The target is a YkgJ family cysteine cluster protein from Methanomicrobiales: MAFRCQQCGECCSYMGEIIGIEERIDPVRFRIRFSVTGEERRVTLDPDKADLFCTQDIMAIRPMACPFLRFHKPHEACCTVHGTRPDLCRQYDCFRVLILDREGVPCGKVPDRSRVLSTQDAGLHGIWRQEVAGVDIPSESAWEAHVEEVFSRAGYRVVR

The starting design is an 89-residue minibinder: NLRDILLQVEILMIEMYRFISEGAALDDPDTAVVAKELIERFRPAHRKLRENLERDPDDGSSARRRLKRALRLLEKFLERMYRLDARLQ

Folding the sequences together gives this model.
Amino acid sequence: MAFRCQQCGECCSYMGEIIGIEERIDPVRFRIRFSVTGEERRVTLDPDKADLFCTQDIMAIRPMACPFLRFHKPHEACCTVHGTRPDLCRQYDCFRVLILDREGVPCGKVPDRSRVLSTQDAGLHGIWRQEVAGVDIPSESAWEAHVEEVFSRAGYRVVR
Amino acid sequence: NLRDILLQVEILMIEMYRFISEGAALDDPDTAVVAKELIERFRPAHRKLRENLERDPDDGSSARRRLKRALRLLEKFLERMYRLDARLQ
């Protein structure tokens, strides 16, 4: 229920076709447009993120990203308009299960409304194939609990 | 209800762009599962948008123009997903 963004930047990296800047009203305020709904909103840069917004070329890092996505570090993202972010961004739960290694770094996830692990880590994929894939658990909440138990037992931190 | 459908389409487009951009492995059976999951979610959204356009006459309103735009985008999405699913089979 209470989705908490883990600042990984994964979903915001693909919003550039959805969210566009129509006008920069002043140095910190923008009028944005949503390509599907045609809705327009005004957003304001969070004060502590204005320098990062202005100095980082997000398109060189993530060419399909939302124009307001920035990275403090390679695995630590932020939304530079977080305080005024639109309903899409407040309502989008990008994962139902997030898997973190022992250092707290995201290494895999199950996207919302999916039963498929998304990972670049072969070890994680191996555990998945061995203990999750092919297990028939019809209840969505029971299935999520199984996934959490499998990866917690294997030494990972699981957020859901 | 129409706003909820359009938000769902936006979410699905984000998920499709992520799926395509991450270089889906064609020999990975999980890639085929993801493609089918996306198609099954796009199809009802497409049907609901089409039904909304067919229910009311074309009055040239901004709301109707947004519906037509969303429908065209969703149809492009479905075509890409169907081609990808066919390659994975």

The binder's first helix lies along a largely hydrophobic target surface made of Tyr14, Met15, Ile18, Leu88 and Tyr92. Its second helix meets the target loop from Arg113 to Val116, and its third reaches the loop around Thr37. Structures and outcomes here all come from computed predictions of the interface, with no affinity ever measured. Each trial makes substitutions in the best binder so far, the parent.

Trial 1 checks glutamate 10 to arginine and isoleucine 14 to valine in silico, and it looks like a large downgrade. In the parent, both residues rest against target Ile18 and Leu88, and binder Glu10 also hydrogen-bonds to the target's Thr37 backbone. The variant cannot be placed reliably. A long, charged arginine may fit this hydrophobic patch poorly, but the two substitutions are not tested separately.

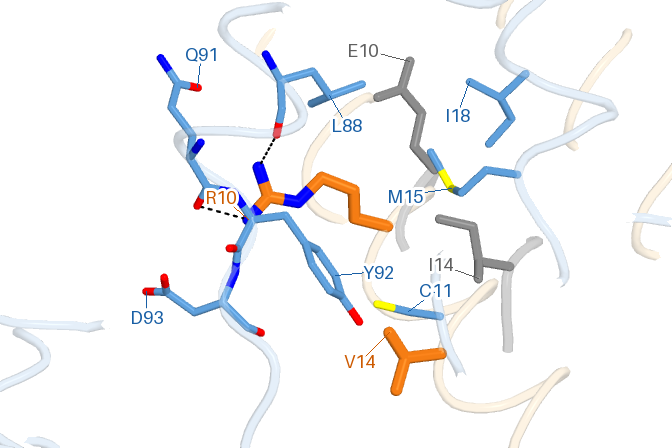
Glutamate 10 to arginine and isoleucine 14 to valine near target Ile18, Leu88 and Tyr92, with old side chains gray, new ones orange and target residues blue. The close-ups each come from a single predicted structure, whose polar contacts are dashed; some don't hold up in repeat predictions, and the text doesn't count them.

Trial 2 alters the binder by serine 21 to tyrosine, and its predicted grip stays about as it was. The serine, toward the end of the first helix, touches target Tyr14. The ring keeps that contact and reaches target Met64, which evidently adds little by itself.

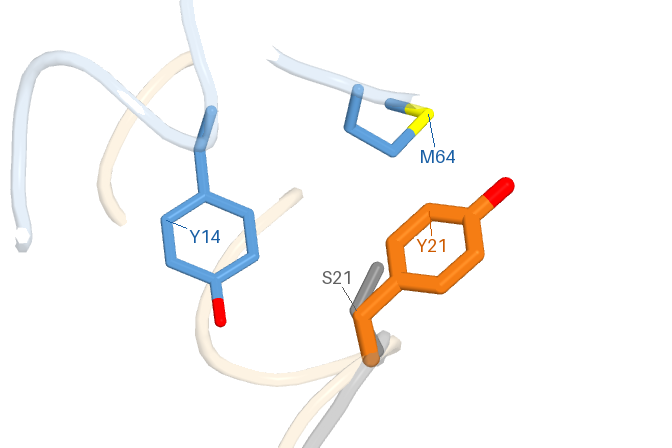
Serine 21 to tyrosine, with target Tyr14 and Met64.

With methionine 16 to tyrosine, serine 21 to tyrosine and aspartate 30 to asparagine in trial 3, the modelled complex seems more tightly bound. Binder Tyr16 finds no lasting partner, Tyr21 lies against target Tyr14, Pro63 and Met64, and the binder's loop residue 30 stays on target Val116. Elsewhere, binder Arg69 gains a hydrogen bond to the target's Ser35 backbone. Since Tyr21 alone is neutral, the benefit presumably needs at least one of its companions. All three carry forward.

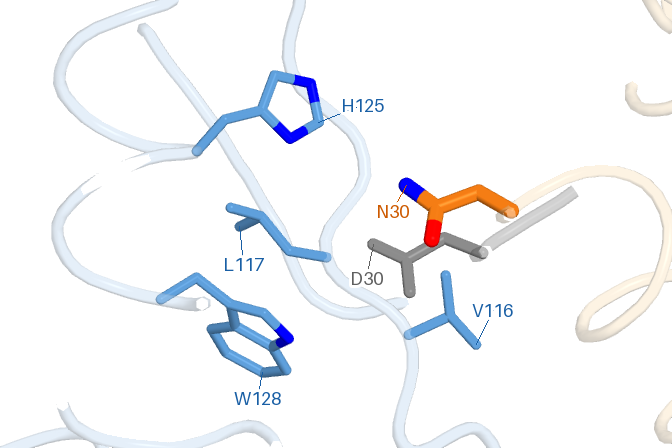
Aspartate 30 to asparagine, with target Val116, Leu117 and His125.

In trial 4 the binder carries arginine 3 to glutamate, glutamate 15 to tryptophan and arginine 18 to lysine, and is predicted to fall far short of the parent. No dependable pose emerges. The parent's Arg3 forms a salt bridge with target Asp87, its Glu15 hydrogen-bonds to target Tyr92, and its Arg18 leans on target Tyr14. Reversing the charge at position 3 could turn attraction into repulsion, though any of the three may contribute.

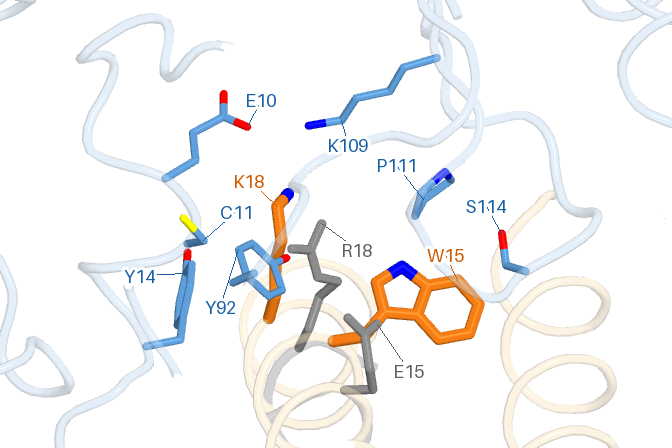
Arginine 18 to lysine and glutamate 15 to tryptophan, with target Tyr14, Tyr92 and Lys109.

Trial 5, tyrosine 17 to arginine with arginines 41 and 69 each to threonine, computes as a large downgrade. The parent's Tyr17 covers target Glu17, Ile18 and Met64, while its Arg41 and Arg69 reach the flanking target loops at Arg113 and Ser35 to Thr37. Disturbing contacts on all three helices at once may be why no convincing complex results.

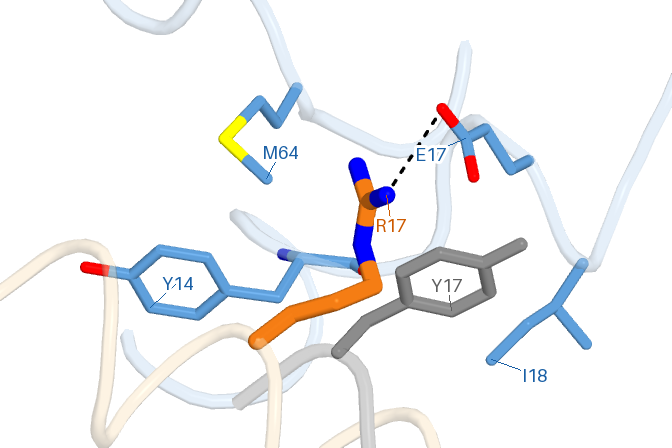
Tyrosine 17 to arginine, with target Glu17, Ile18 and Met64.

Trial 6 changes glutamine 8 to glutamate, tyrosine 21 to glycine and arginine 69 to serine, leaving the expected grip about the same. Binder Glu8 gains a salt bridge with target Arg113, and Gly21 trades ring packing for a backbone hydrogen bond to target Tyr14. The short binder Ser69 loses hold of the target. Gains and losses plausibly cancel, and the parent stays.

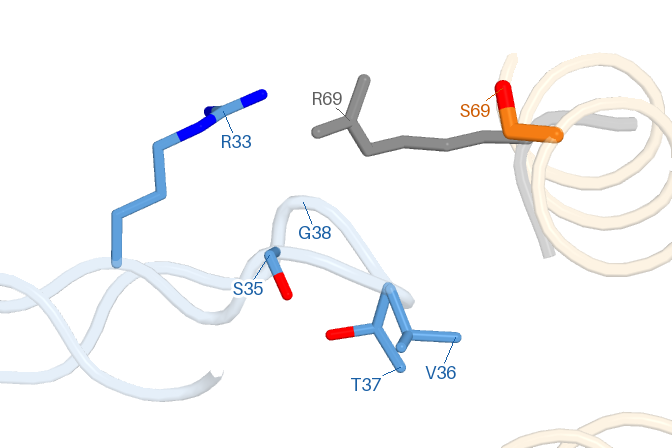
Arginine 69 to serine, with target Ser35, Val36 and Thr37.

With glutamate 10 to methionine, isoleucine 14 to phenylalanine and tyrosine 17 to arginine in trial 7, the predicted complex seems far more loosely bound. The parent's Ile14 sits among target Met15, Leu88 and Tyr92, where a phenyl ring may be too large. Both variants with arginine at binder position 17 lack a trustworthy pose, but neither isolates that substitution.

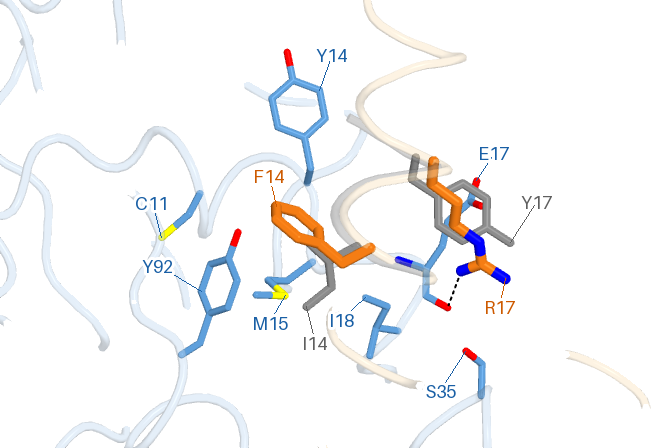
Isoleucine 14 to phenylalanine and tyrosine 17 to arginine, with target Met15, Glu17, Ile18 and Tyr92.

The binder of trial 8, bearing glutamate 10 to glutamine, tyrosine 17 to phenylalanine and valine 34 to histidine, outperforms the parent in predicted binding. Its Gln10 keeps target Val36 and Leu88 and adds Thr37. Its Phe17 holds target Glu17 and Ile18 but releases Met64, and its His34 stays on target Val116. A neutral amide should cost less to bury than a carboxylate, which is one possible source of the shared gain. All three are kept.

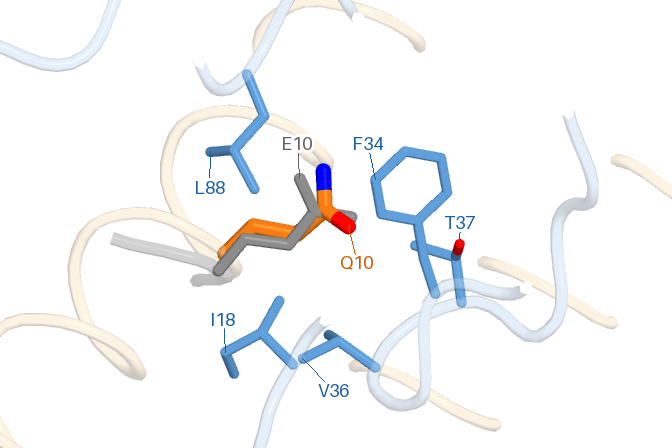
Glutamate 10 to glutamine, with target Val36, Thr37 and Leu88.

Trial 9 tests leucine 7 to tryptophan and arginine 69 to tyrosine, and in silico it looks like a downgrade. Binder Trp7 keeps target Leu88 but exchanges Gln91 for Asp87. Binder Tyr69 touches only target Val36, giving up Thr37 and the bond to the Ser35 backbone. The binder's Gln10 and Phe17 also lose some packing, as though the larger rings unseat the first helix.

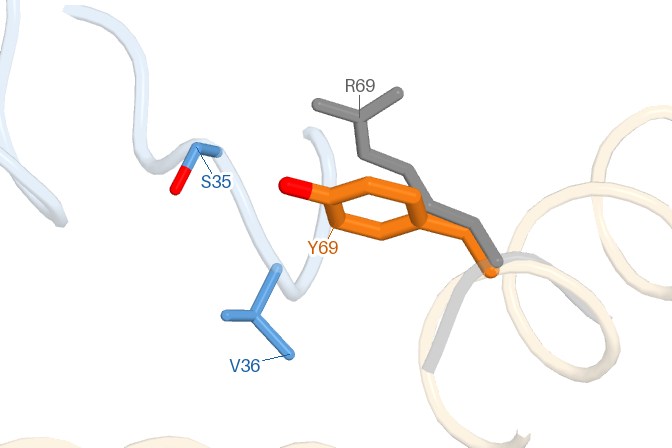
Arginine 69 to tyrosine near target Ser35 and Val36, with the old binder laid onto the new pose.

Trial 10 alters arginine 41 to threonine and arginine 69 to threonine, and the computed grip loosens greatly. In the parent, these arginines hydrogen-bond to the target backbone at Asp112 and Ser35 respectively, despite the nearby positive charges of target Arg113 and Arg33. The variant has no reliable placement, and threonine is probably too short to span either gap. This pair from trial 5 is thus damaging even with a ring left at position 17.

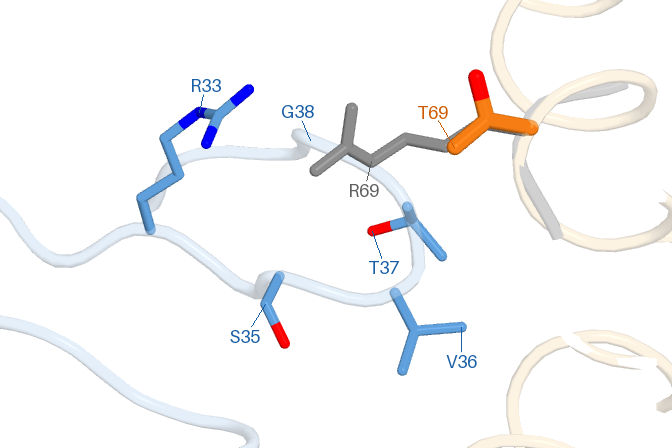
Arginine 69 to threonine near target Arg33, Ser35 and Thr37, with the variant laid onto the earlier design's pose.

With leucine 7 to asparagine and glutamine 10 to lysine in trial 11, the modelled complex seems more loosely bound. Binder Asn7 hydrogen-bonds to target Gln91 but no longer covers Leu88, while binder Lys10 forms a salt bridge with target Glu39. The new polar pairs may not repay the lost leucine packing and the cost of stripping water from a charge.

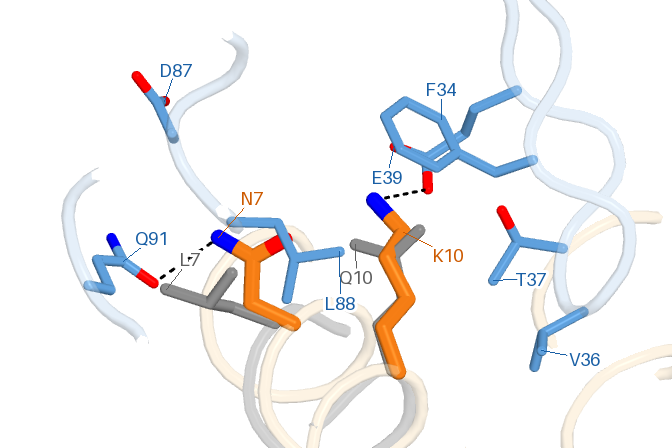
Glutamine 10 to lysine and leucine 7 to asparagine, with target Glu39, Leu88 and Gln91.

In trial 12 the binder carries glutamine 10 to valine, glutamate 37 to aspartate and arginine 69 to tyrosine, and roughly matches the parent in predicted binding. Its Val10 nestles among target Phe34, Val36, Leu88 and Tyr92, and its Asp37 retains a hydrogen bond to target Ser114. This time binder Tyr69 hydrogen-bonds to target Arg33 and lies along the adjoining loop, so arginine is replaceable there in some settings. None is carried forward.

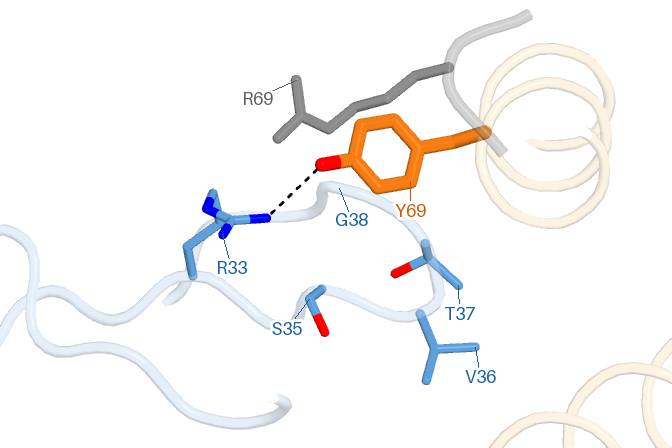
Arginine 69 to tyrosine, with target Arg33, Ser35, Thr37 and Gly38.

Trial 13 checks isoleucine 11 to valine, and the prediction is a large downgrade. Either side chain touches target Tyr92 from the first helix, and the losses appear farther along, where binder Tyr21 gives up its packing and hydrogen bond with target Glu17. The local contacts do not explain so large a penalty for one carbon.

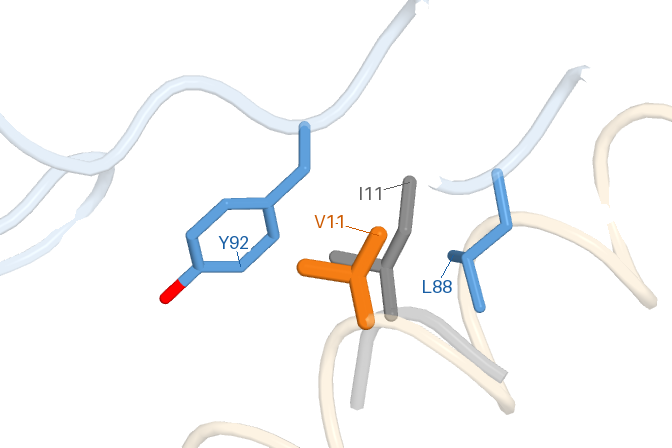
Isoleucine 11 to valine, with target Leu88 and Tyr92.

Trial 14 changes aspartate 27 to glycine and leucine 73 to alanine, tightening the predicted grip. In the binder's loop, Asp27 has no regular partner, whereas Gly27 grazes target Thr119 and Gln120. On the third helix, Ala73 only brushes target Val36, which the leucine rests against. Binder Gly23 gains a hydrogen bond to target Gln120, and binder Asp28 bonds to target Ser118 and Thr119. Glycine's flexibility may let the loop settle closer, though the alanine could matter too. Both pass into the parent.

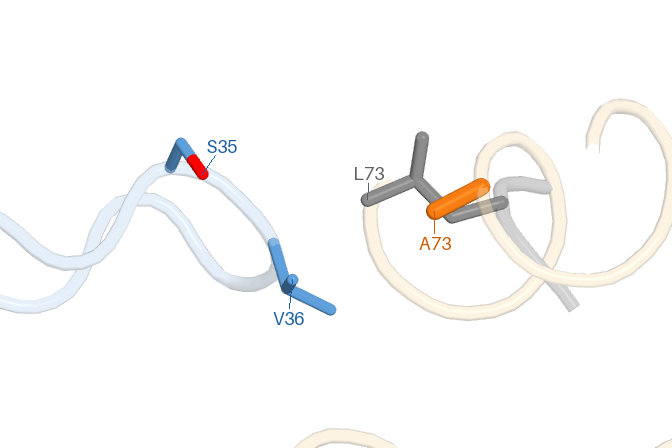
Leucine 73 to alanine, with target Ser35 and Val36.

With valine 9 to tryptophan, glutamate 15 to tyrosine and glutamate 37 to tyrosine in trial 15, the computed complex seems far more loosely bound. The parent's Val9 just reaches target Val36, and its two glutamates hydrogen-bond to target Tyr92 and Ser114 respectively. Three large rings may crowd the interface, but the variant's pose is too uncertain to tell.

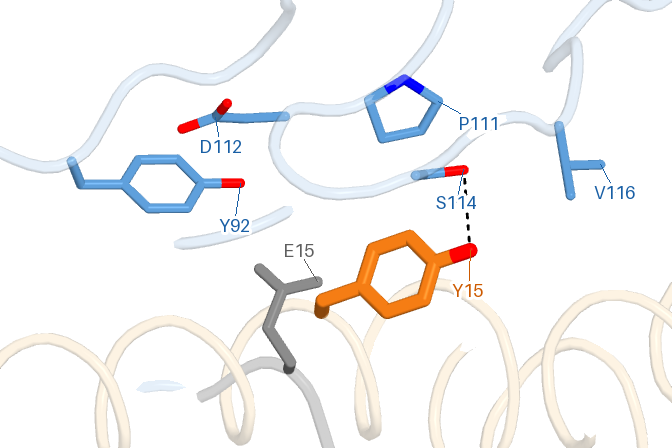
Glutamate 15 to tyrosine, with target Tyr92, Pro111 and Ser114.

The binder of trial 16, with arginine 18 to lysine and glycine 23 to asparagine, is predicted to underperform the parent. Its Lys18 keeps the hydrogen bonds to target Tyr92 and the Cys94 backbone but loses touch with Cys11. Its Asn23, at the end of the first helix, loses the backbone bond to target Gln120. Either loss could account for the decline.

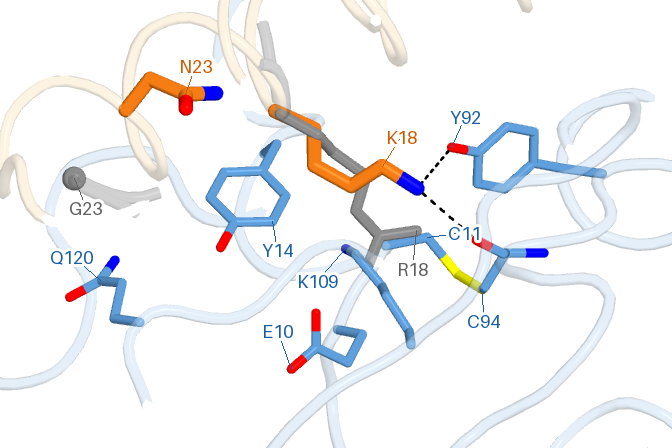
Arginine 18 to lysine and glycine 23 to asparagine, with target Cys11, Tyr92, Cys94 and Gln120.

Trial 17 tests isoleucine 14 to valine, glutamate 15 to methionine and glycine 23 to tyrosine in silico, and it looks like an upgrade. Binder Val14 keeps target Met15, Leu88 and Tyr92 and adds Ile18. The binder's new Met15 lies against target Arg113 instead of Tyr92, and its Tyr23 trades the bond to target Gln120 for packing against Pro111 and Ser118. Binder Gln10 also gains hydrogen bonds to target Thr37 and Glu39, suggesting that the helix reseats. All three are kept. Valine at 14 is acceptable here, which points suspicion in trial 1 toward the arginine, although the parents differ.

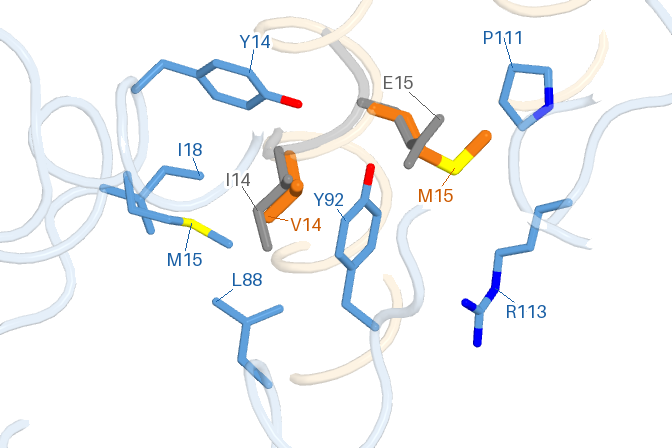
Isoleucine 14 to valine and glutamate 15 to methionine, with target Ile18, Leu88, Tyr92 and Arg113.

Trial 18 alters the binder by methionine 13 to glycine, and its modelled grip tightens. The methionine presses on target Val36, while the glycine only skims that residue and Ile18. Binder Ala73 and Phe77 now close onto target Val36, so removing the side chain probably makes room for the third helix, enough to offset glycine's usual cost in a helix. The substitution is kept.

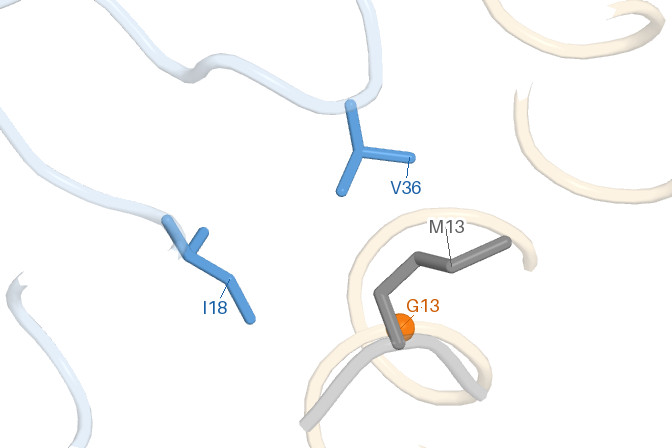
Methionine 13 to glycine, with target Ile18 and Val36.

The trial 18 design is the best overall, with a confidently modelled interface and far better predicted binding than the start: NLRDILLQVQILGVMYFRFIYEYAALGDPNTAVHAKELIERFRPAHRKLRENLERDPDDGSSARRRLKRALRALEKFLERMYRLDARLQ

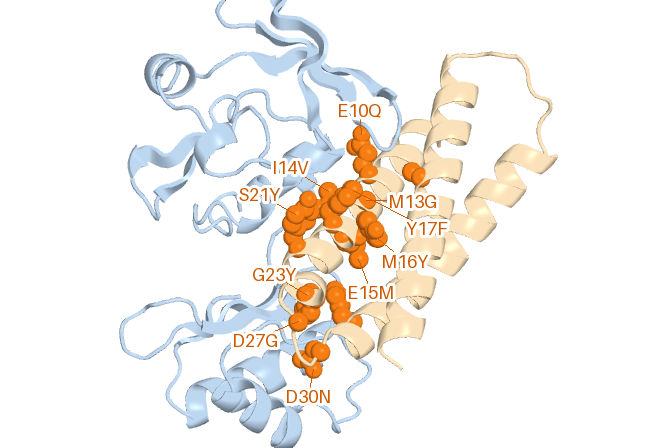
The whole final complex, with the target pale blue, the binder pale orange and side chains that differ from the start as orange spheres.

The predictions favor a first helix that lays aliphatic side chains at positions 7 and 14 on the patch around target Leu88, with isoleucine rather than valine at 11. Binder position 10 does well uncharged: glutamine can bond to target Thr37 and Glu39, and valine is tolerated. The favored design puts rings at 17 and 21 against target Tyr14 and Glu17, Met15 against target Arg113, Arg18 within bonding reach of target Tyr92, and Tyr23 on target Pro111, though most of these were judged in groups.

On the flanks, the predictions favor long side chains at binder positions 41 and 69 that reach the target's loop backbones, a hydrogen-bonding partner for target Ser114 at 37, and glycine at 13 to leave room around target Val36. They disfavor shortening both flanking arginines to threonine. Combinations that put a positive charge at 10 or 17, replace the leucine at 7, or bring large rings to 14 or 15 also fare poorly, and a new salt bridge does not guarantee better predicted binding.